# Tuning a minibinder against an archaeal inosine/xanthosine triphosphatase

The target is inosine/xanthosine triphosphatase from Sulfolobaceae: MLTLYLGSLSKLKYEAAQEVLSEYNVKAKVIPYKVDSGVPLTPLQDETYIGAKNRAYALMGEINDENSAYVGLESGLVNRYNTLFEETVCVILYKGKEYVSYSSGIKIPDHIIFAISKGRKHYEILNEIGKEKSVNPKDTWGIYTNFRLTRKIELKEAFRNALINLITDNNLA

The starting design is a 63-residue minibinder: MTEKEEIEALVKKLKKEGTNTVAWIVKEDGEEEVLIIDDEGAKYYDLETAIKVLKKKLKEAKK

Predicted structure:
């Protein structure tokens, strides 16, 4: 049985990882572990990958078990096609190799992009919307899509893609 | 004693008894939960249930 250390105490990230592992019939124990990302609360561009990577490497340095996997998940904003998207990056370290992938990107609604352009922090804007609409302010994709998608789906996409690379490379499921 | 203080006290007692049980109070979206990790794995509980679980583990550890 694979032990998978998750570089976050977030219940949402834990659930996303467990659901994907179940969907792909990977027998694994997921252990949340507190680590620092070393990047801003709302990473931009490469900072998202750096945050995910920092989480995974911090786990590996703390645990140092060659038979375990070390997972970093980080969500962030990326400028593409002259607009702003949100995606999640996943880094998995396993047996000395790095497996990197990411979710699809959802375009940030124009009114949020406008508020950011006026100097407001992304999390402040989402907190305001969450309060006004009585919805979870942490569910970014939910807010962007009127809950046609969710933050859990975003996290699952990123983890799934990196896990599939790991499974394929190691013939694990 | 608050529920959070009781959880911290129970975790200290479990450590003193030689168990490898750890617990973290985790706040997500304004709601607090307790992540408990032991040899069986990881699970999230509300504060009240976490106290019951930790008390049971402590009772078993003292046997």
């Amino acid at each position: 049985m694979l032990t998978l250390y998750l570089g976050s105490l977030s219940k949402l990230k834990y659930e996303a990882a467990q659901e994907v592992l179940s969907e792909y019939n990977v027998k694994a124990k997921v252990i949340p572990y507190k680590v620092d990302s070393g990047v801003p609360l709302t990473p931009l561009q490469d900072e998202t990958y750096i945050g995910a990577k920092n989480r995974a490497y911090a786990l590996m340095g703390e645990i140092n078990d060659e038979n375990s996997a070390y997972v970093g998940l980080e969500s962030g904003l990326v400028n593409r096609y002259n607009t702003l998207f949100e995606e999640t990056v996943c880094v998995i370290l396993y047996k000395g190799k790095e497996y990197v992938s990411y979710s699809s990107g959802i375009k940030i609604p124009d009114h949020i992009i406008f508020a950011i352009s006026k100097g407001r922090k992304h999390y402040e804007i989402l907190n305001e919307i969450g309060k006004e609409k009585s919805v979870n302010p942490k569910d970014t994709w939910g807010i962007y899509t009127n809950f046609r998608l969710t933050r859990k789906i975003e996290l699952k996409e990123a983890f799934r893609n990196a896990l599939i690379n790991l499974i394929t490379d190691n013939n694990l499921a | 004693m608050t529920e959070k203080e009781e959880i911290e006290a129970l975790v200290k007692k479990l450590k003193k008894e030689g168990t490898n049980t750890v617990a973290w109070i985790v706040k997500e979206d304004g709601e607090e939960e307790v992540l408990i990790i032991d040899d069986e794995g990881a699970k999230y509980y509300d504060l009240e249930t976490a106290i019951k679980v930790l008390k049971k583990k402590l009772k078993e550890a003292k046997k």

The site spans two stretches of the target, Leu9 to Tyr14 and Lys29 to Tyr33, with Asn136 and Lys138 in a nearby loop. The binder meets it with three strands and their connecting loops. All structures and binding effects here are computed, not measured.

Each candidate adds mutations to the parent sequence, meaning the best design so far.

## 1. What does G41Q do?

G41Q is predicted to weaken binding sharply. The binder's Gly41, in strand 3, only grazes target Lys29 and Ile31, yet with glutamine the binder finds no reliable placement. There may be no room for a side chain, or the backbone may need glycine's flexibility.

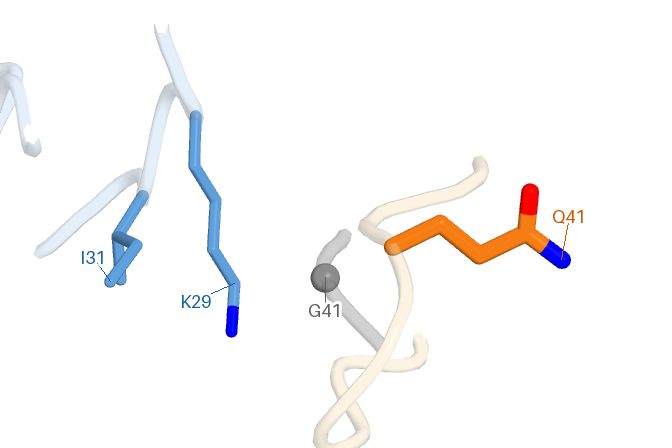
G41Q beside target Lys29 and Ile31, with the old side chain gray, the new one orange and target residues blue. Dashes in these pictures mark polar contacts in a single prediction; the text follows the consensus of the predictions, so the two can differ.

## 2. How do E17L and D29G fare together?

The pair comes out ahead in the prediction and enters the parent sequence. Position 17, in helix 1, has no lasting target contact either way. Loop residue Asp29 rested against target Asn136, whereas glycine just skims Asn136, Pro137 and Lys138. The binder's Trp24 also picks up target Lys34. Neither mutation can be credited alone.

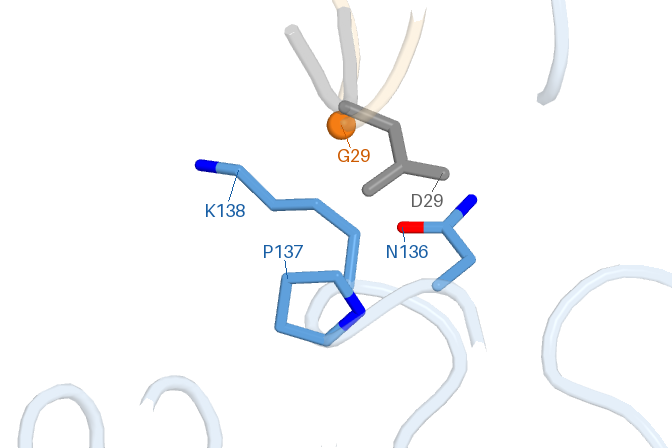
D29G near target Asn136, Pro137 and Lys138.

## 3. What happens with E33D?

The modelled interaction gets stronger, and E33D is kept. In strand 2, aspartate packs against target Lys11 and forms a salt bridge with it, just as glutamate did. Elsewhere, the binder's Tyr44 gains contact with target Pro32, while its Ala42 stops packing against target Tyr14. The shorter acid may hold the charge pair with less flexibility to give up.

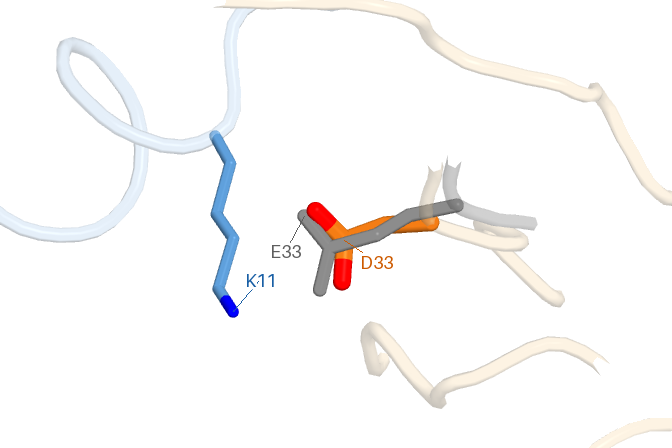
E33D beside target Lys11.

## 4. Does E31N change anything?

Predicted binding is about the same, so the parent sequence stays. Neither glutamate nor asparagine at this strand 2 position holds a target contact, which probably explains why removing the charge matters little.

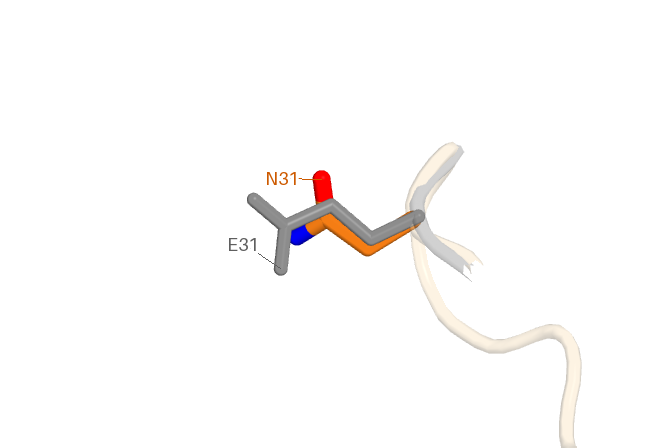
E31N, with no target residue close enough to show.

## 5. Where do E28Q, I37F and E40V lead?

This candidate scores far below the parent sequence and has no dependable docked structure. Glu28, in strand 1, had hydrogen-bonded to target Ser10 and the backbone of Lys11 and Leu12. Ile37, in strand 2, lay against target Ile31 and Pro32, and loop residue Glu40 brushed target Lys29. Backbone NH groups suit a carboxylate, so neutral glutamine may be a poor substitute, though the other mutations could also be responsible.

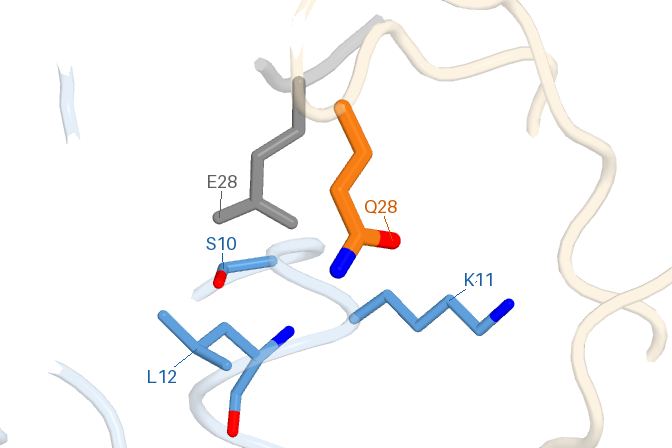
E28Q, overlaid on the parent's pose, with target Ser10, Lys11 and Leu12.

## 6. What is the effect of W24Q?

The prediction is essentially unchanged, and the mutation is set aside. Glutamine in strand 1 still leans on target Leu9, suggesting that tryptophan's large ring is dispensable. The binder's Ile37 loses target Pro32 and its Tyr44 loses a hydrogen bond to the target's Ser10 backbone, at no evident net cost.

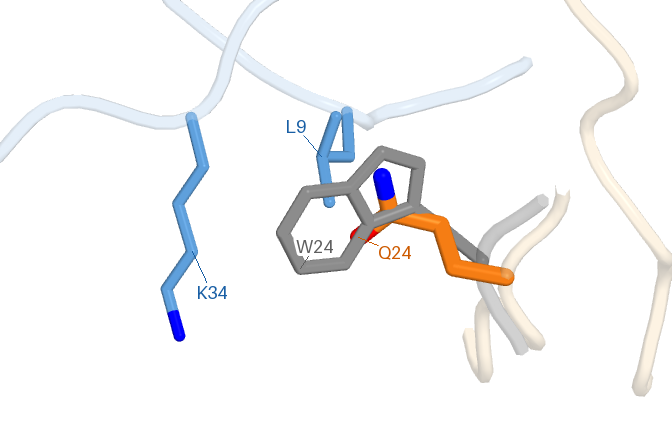
W24Q with target Leu9 and Lys34.

## 7. How does the binder take E28K, L35K and Y44H?

Predicted binding is much weaker, with no trustworthy pose. E28K reverses the charge facing target Ser10 to Leu12, and L35K puts a charge where strand 2 covered target Pro32. Y44H shrinks a strand 3 residue that packed against target Lys11, Tyr14 and Pro32 and hydrogen-bonded to the Leu9 and Ser10 backbone. Any of these could be costly.

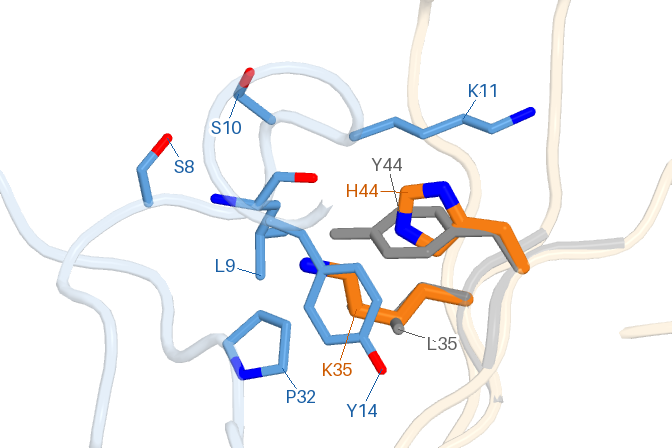
Y44H and L35K, overlaid on the parent's pose, near target Leu9 to Lys11, Tyr14 and Pro32.

## 8. What about D33N with L35R?

These strand 2 mutations come out far behind in the prediction, and the binder's position becomes uncertain. Asparagine lacks the charge for a salt bridge to target Lys11, while arginine brings a long, charged side chain to the nonpolar ring of target Pro32. Their effects cannot be separated here.

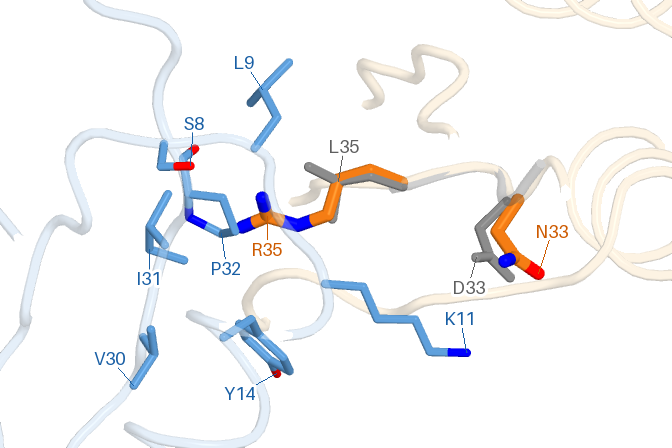
L35R and D33N, overlaid on the parent's pose, near target Leu9, Lys11 and Pro32.

## 9. What comes of combining W24Q, E31N and I37K?

The combination is predicted to strengthen binding and becomes the parent sequence. Lys37 trades isoleucine's packing against target Ile31 and Pro32 for a hydrogen bond to the Pro32 backbone. Gln24 now only grazes target Leu9, and Asn31 makes no steady contact. The binder's Ala42 shifts from target Pro32 to Ile31, and its Tyr44 lets go of the target's Ser10 backbone.

W24Q and E31N were each neutral alone, which points toward the lysine, although a joint effect remains possible.

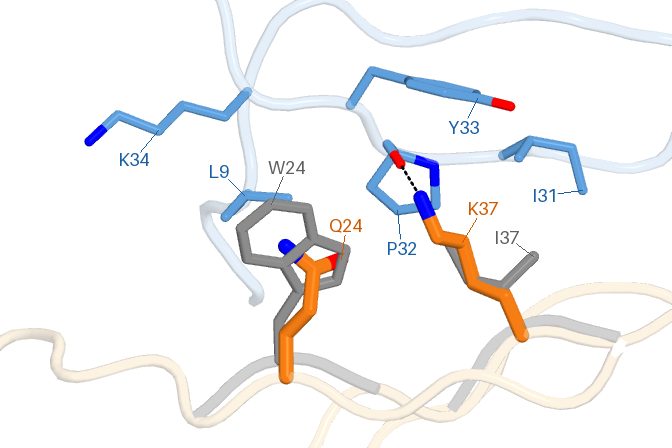
I37K and W24Q with target Leu9 and Ile31 to Lys34.

## 10. How does K37L compare?

The modelled interaction gets much weaker. Leucine cannot make the hydrogen bond to target Pro32, and it hardly reaches Ile31 or Pro32, so it also lacks the packing isoleucine offered. The binder's Asp39 gains a backbone hydrogen bond with target Lys29, and its Ala42 returns from target Ile31 to Pro32, but these shifts apparently do not compensate.

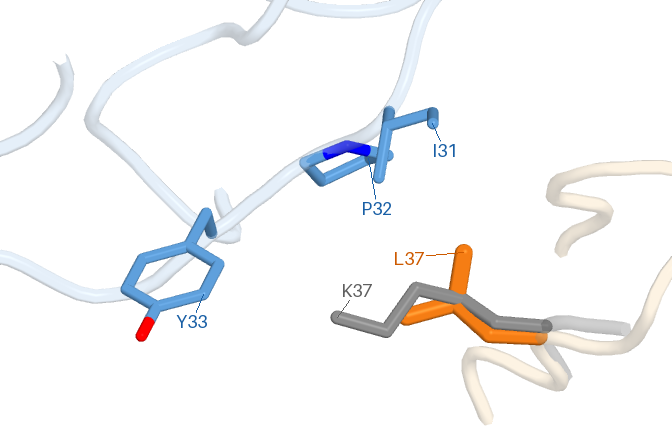
K37L beside target Ile31, Pro32 and Tyr33.

## 11. What do E28D and D33Y do together?

They score far below the parent sequence. Both new residues touch target Lys11, but Asp28 loses the hydrogen bonds to target Ser10, Lys11 and Leu12, and Tyr33 loses the salt bridge. Aspartate may be too short at position 28, and an uncharged ring is probably a poor replacement for the acid at 33.

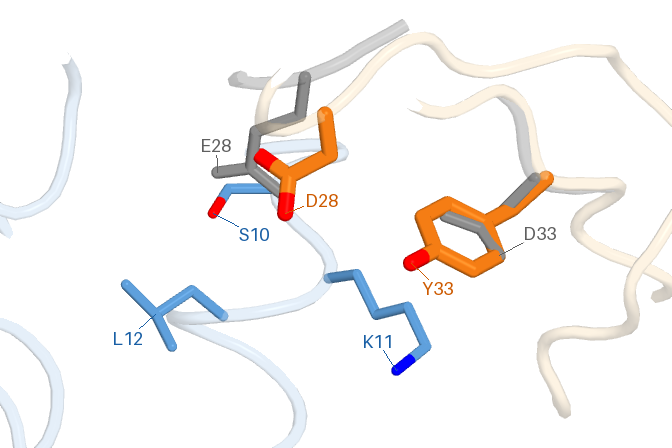
E28D and D33Y with target Ser10, Lys11 and Leu12.

## 12. What follows from L35S?

Predicted binding is far weaker, and no convincing complex emerges. The binder's Leu35 had covered target Pro32, a job for which serine is small and polar. This single mutation suggests that nonpolar packing matters here, consistent with the candidates carrying lysine or arginine at this position.

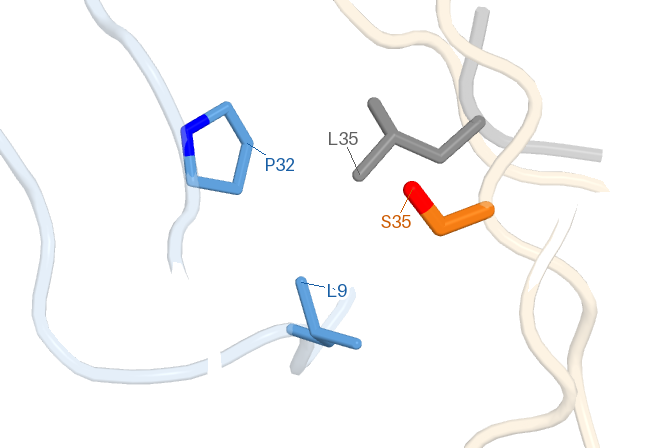
L35S near target Leu9 and Pro32.

## 13. How do K37E and Y44F turn out?

The pair is predicted to weaken binding greatly. Glu37 loses the hydrogen bond to target Pro32, as expected if a backbone carbonyl there needs a donor. Phe44 keeps the packing against target Lys11, Tyr14 and Pro32 but, lacking a hydroxyl, drops the bond to the Leu9 backbone. Either loss could contribute.

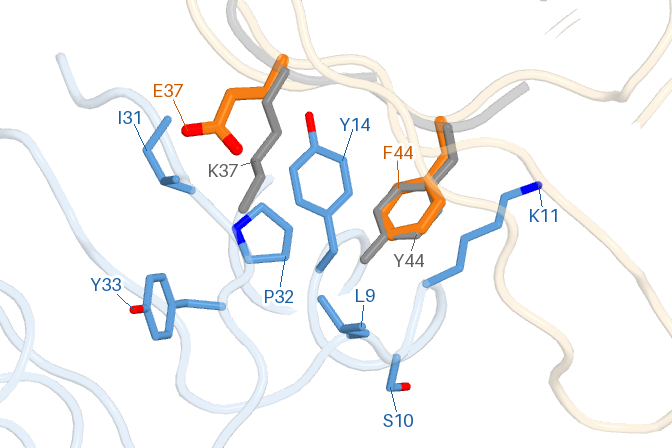
Y44F and K37E among target Leu9, Lys11, Tyr14 and Pro32.

## 14. What happens with E28H, G29S and K43S?

The candidate lands far behind in the prediction, without a settled binding mode. Histidine replaces the carboxylate that gripped target Ser10 to Leu12. Gly29 had only skimmed target Asn136 and Lys138, and Lys43, in strand 3, had brushed target Tyr14. The contacts make E28H the main suspect, but it is not tested alone.

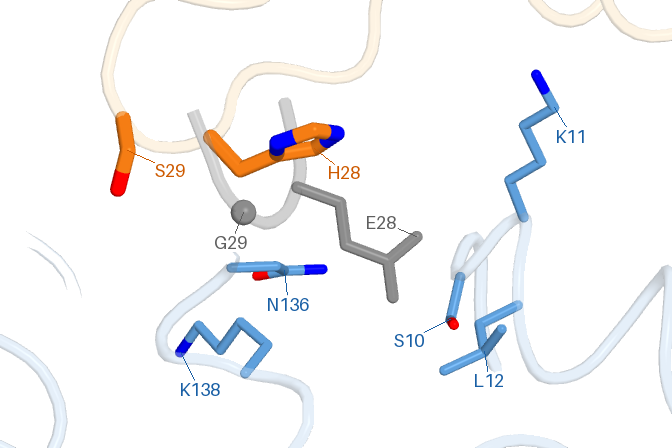
E28H and G29S, overlaid on the parent's pose, near target Ser10 to Leu12, Asn136 and Lys138.

## 15. Where do V26M, E28D and Y44Q leave the design?

The modelled interaction gets far weaker, and the docking is unreliable. Methionine lengthens the strand 1 valine that sat against target Leu9, aspartate shortens the acid facing target Ser10, and glutamine removes the ring lying against target Lys11, Tyr14 and Pro32. The damage may well be shared.

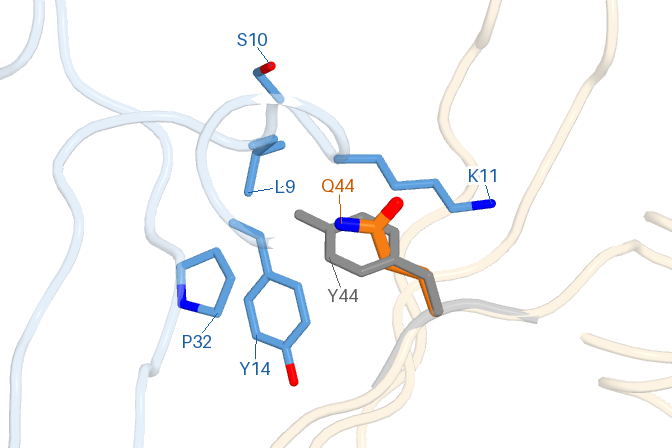
Y44Q, overlaid on the parent's pose, near target Leu9, Lys11, Tyr14 and Pro32.

## 16. What is the result of D33E and K43R?

Although both preserve charge, the candidate scores far below the parent sequence. Glu33 retains the packing and salt bridge with target Lys11, and Arg43 loses only a glancing touch on target Tyr14. The direction matches the earlier preference for Asp33, but the contacts do not explain so large a drop.

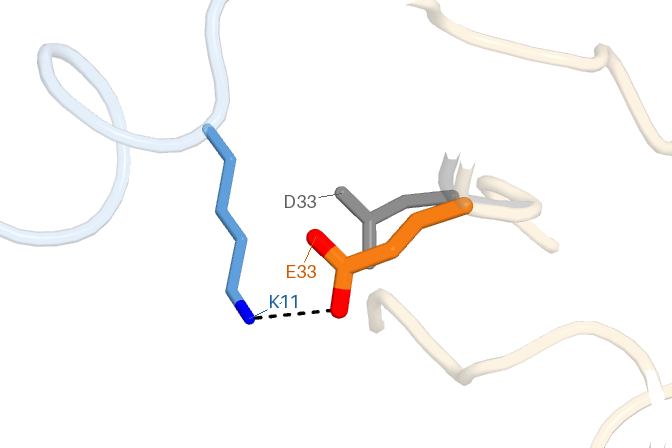
D33E beside target Lys11.

## 17. What do E28T and Y44W bring?

Predicted binding is much weaker, and the binder has no clear placement. Threonine is short and uncharged where glutamate reached target Ser10 to Leu12. Tryptophan stays aromatic but lacks tyrosine's hydroxyl and may crowd target Lys11, Tyr14 and Pro32. Either mutation might account for the result.

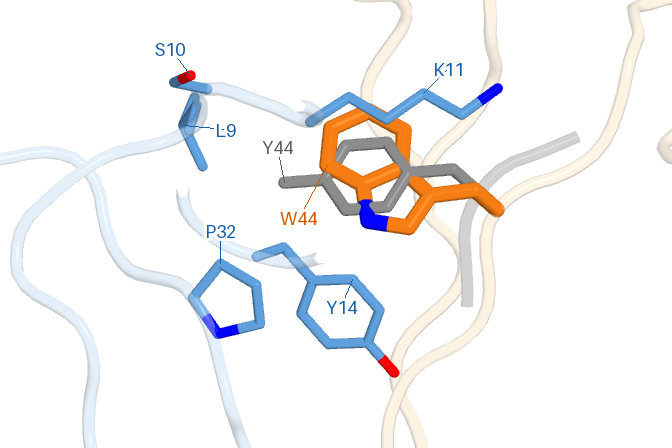
Y44W near target Leu9, Lys11, Tyr14 and Pro32.

## What this target wants

The best design is candidate 9, which carries E17L, W24Q, D29G, E31N, E33D and I37K. It comes out far ahead of the start in the prediction, with a confidently modelled interface.

Its sequence is: MTEKEEIEALVKKLKKLGTNTVAQIVKEGGNEDVLIKDDEGAKYYDLETAIKVLKKKLKEAKK

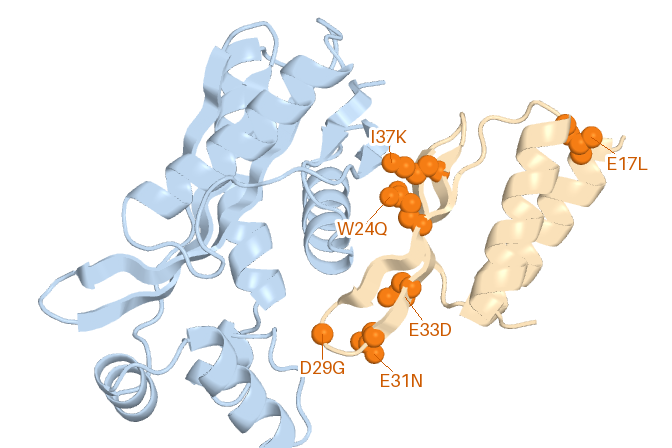
The final complex, with the target pale blue, the binder pale orange and side chains that differ from the start as orange spheres.

Around target Ser10 to Leu12, the predictions favor two acids on the binder: Glu28 for hydrogen bonds and the shorter Asp33 for a salt bridge to Lys11. At target Pro32 they favor nonpolar Leu35 for packing and a donor, Lys37, for the backbone.

The binder's Tyr44 links these regions, packing against target Lys11, Tyr14 and Pro32 while hydrogen-bonding to the Leu9 backbone. Val26 rests on target Leu9, and Ala42 touches target Ile31 and makes a backbone hydrogen bond with target Tyr14. Binder positions 24 and 31 tolerate the amides tried.

The clearest things to avoid, according to the predictions, are glutamine in place of Gly41, serine in place of Leu35 and leucine in place of Lys37. Every candidate that replaces Glu28 or Tyr44 also falls far behind, though always alongside other mutations, so both are safest left in place.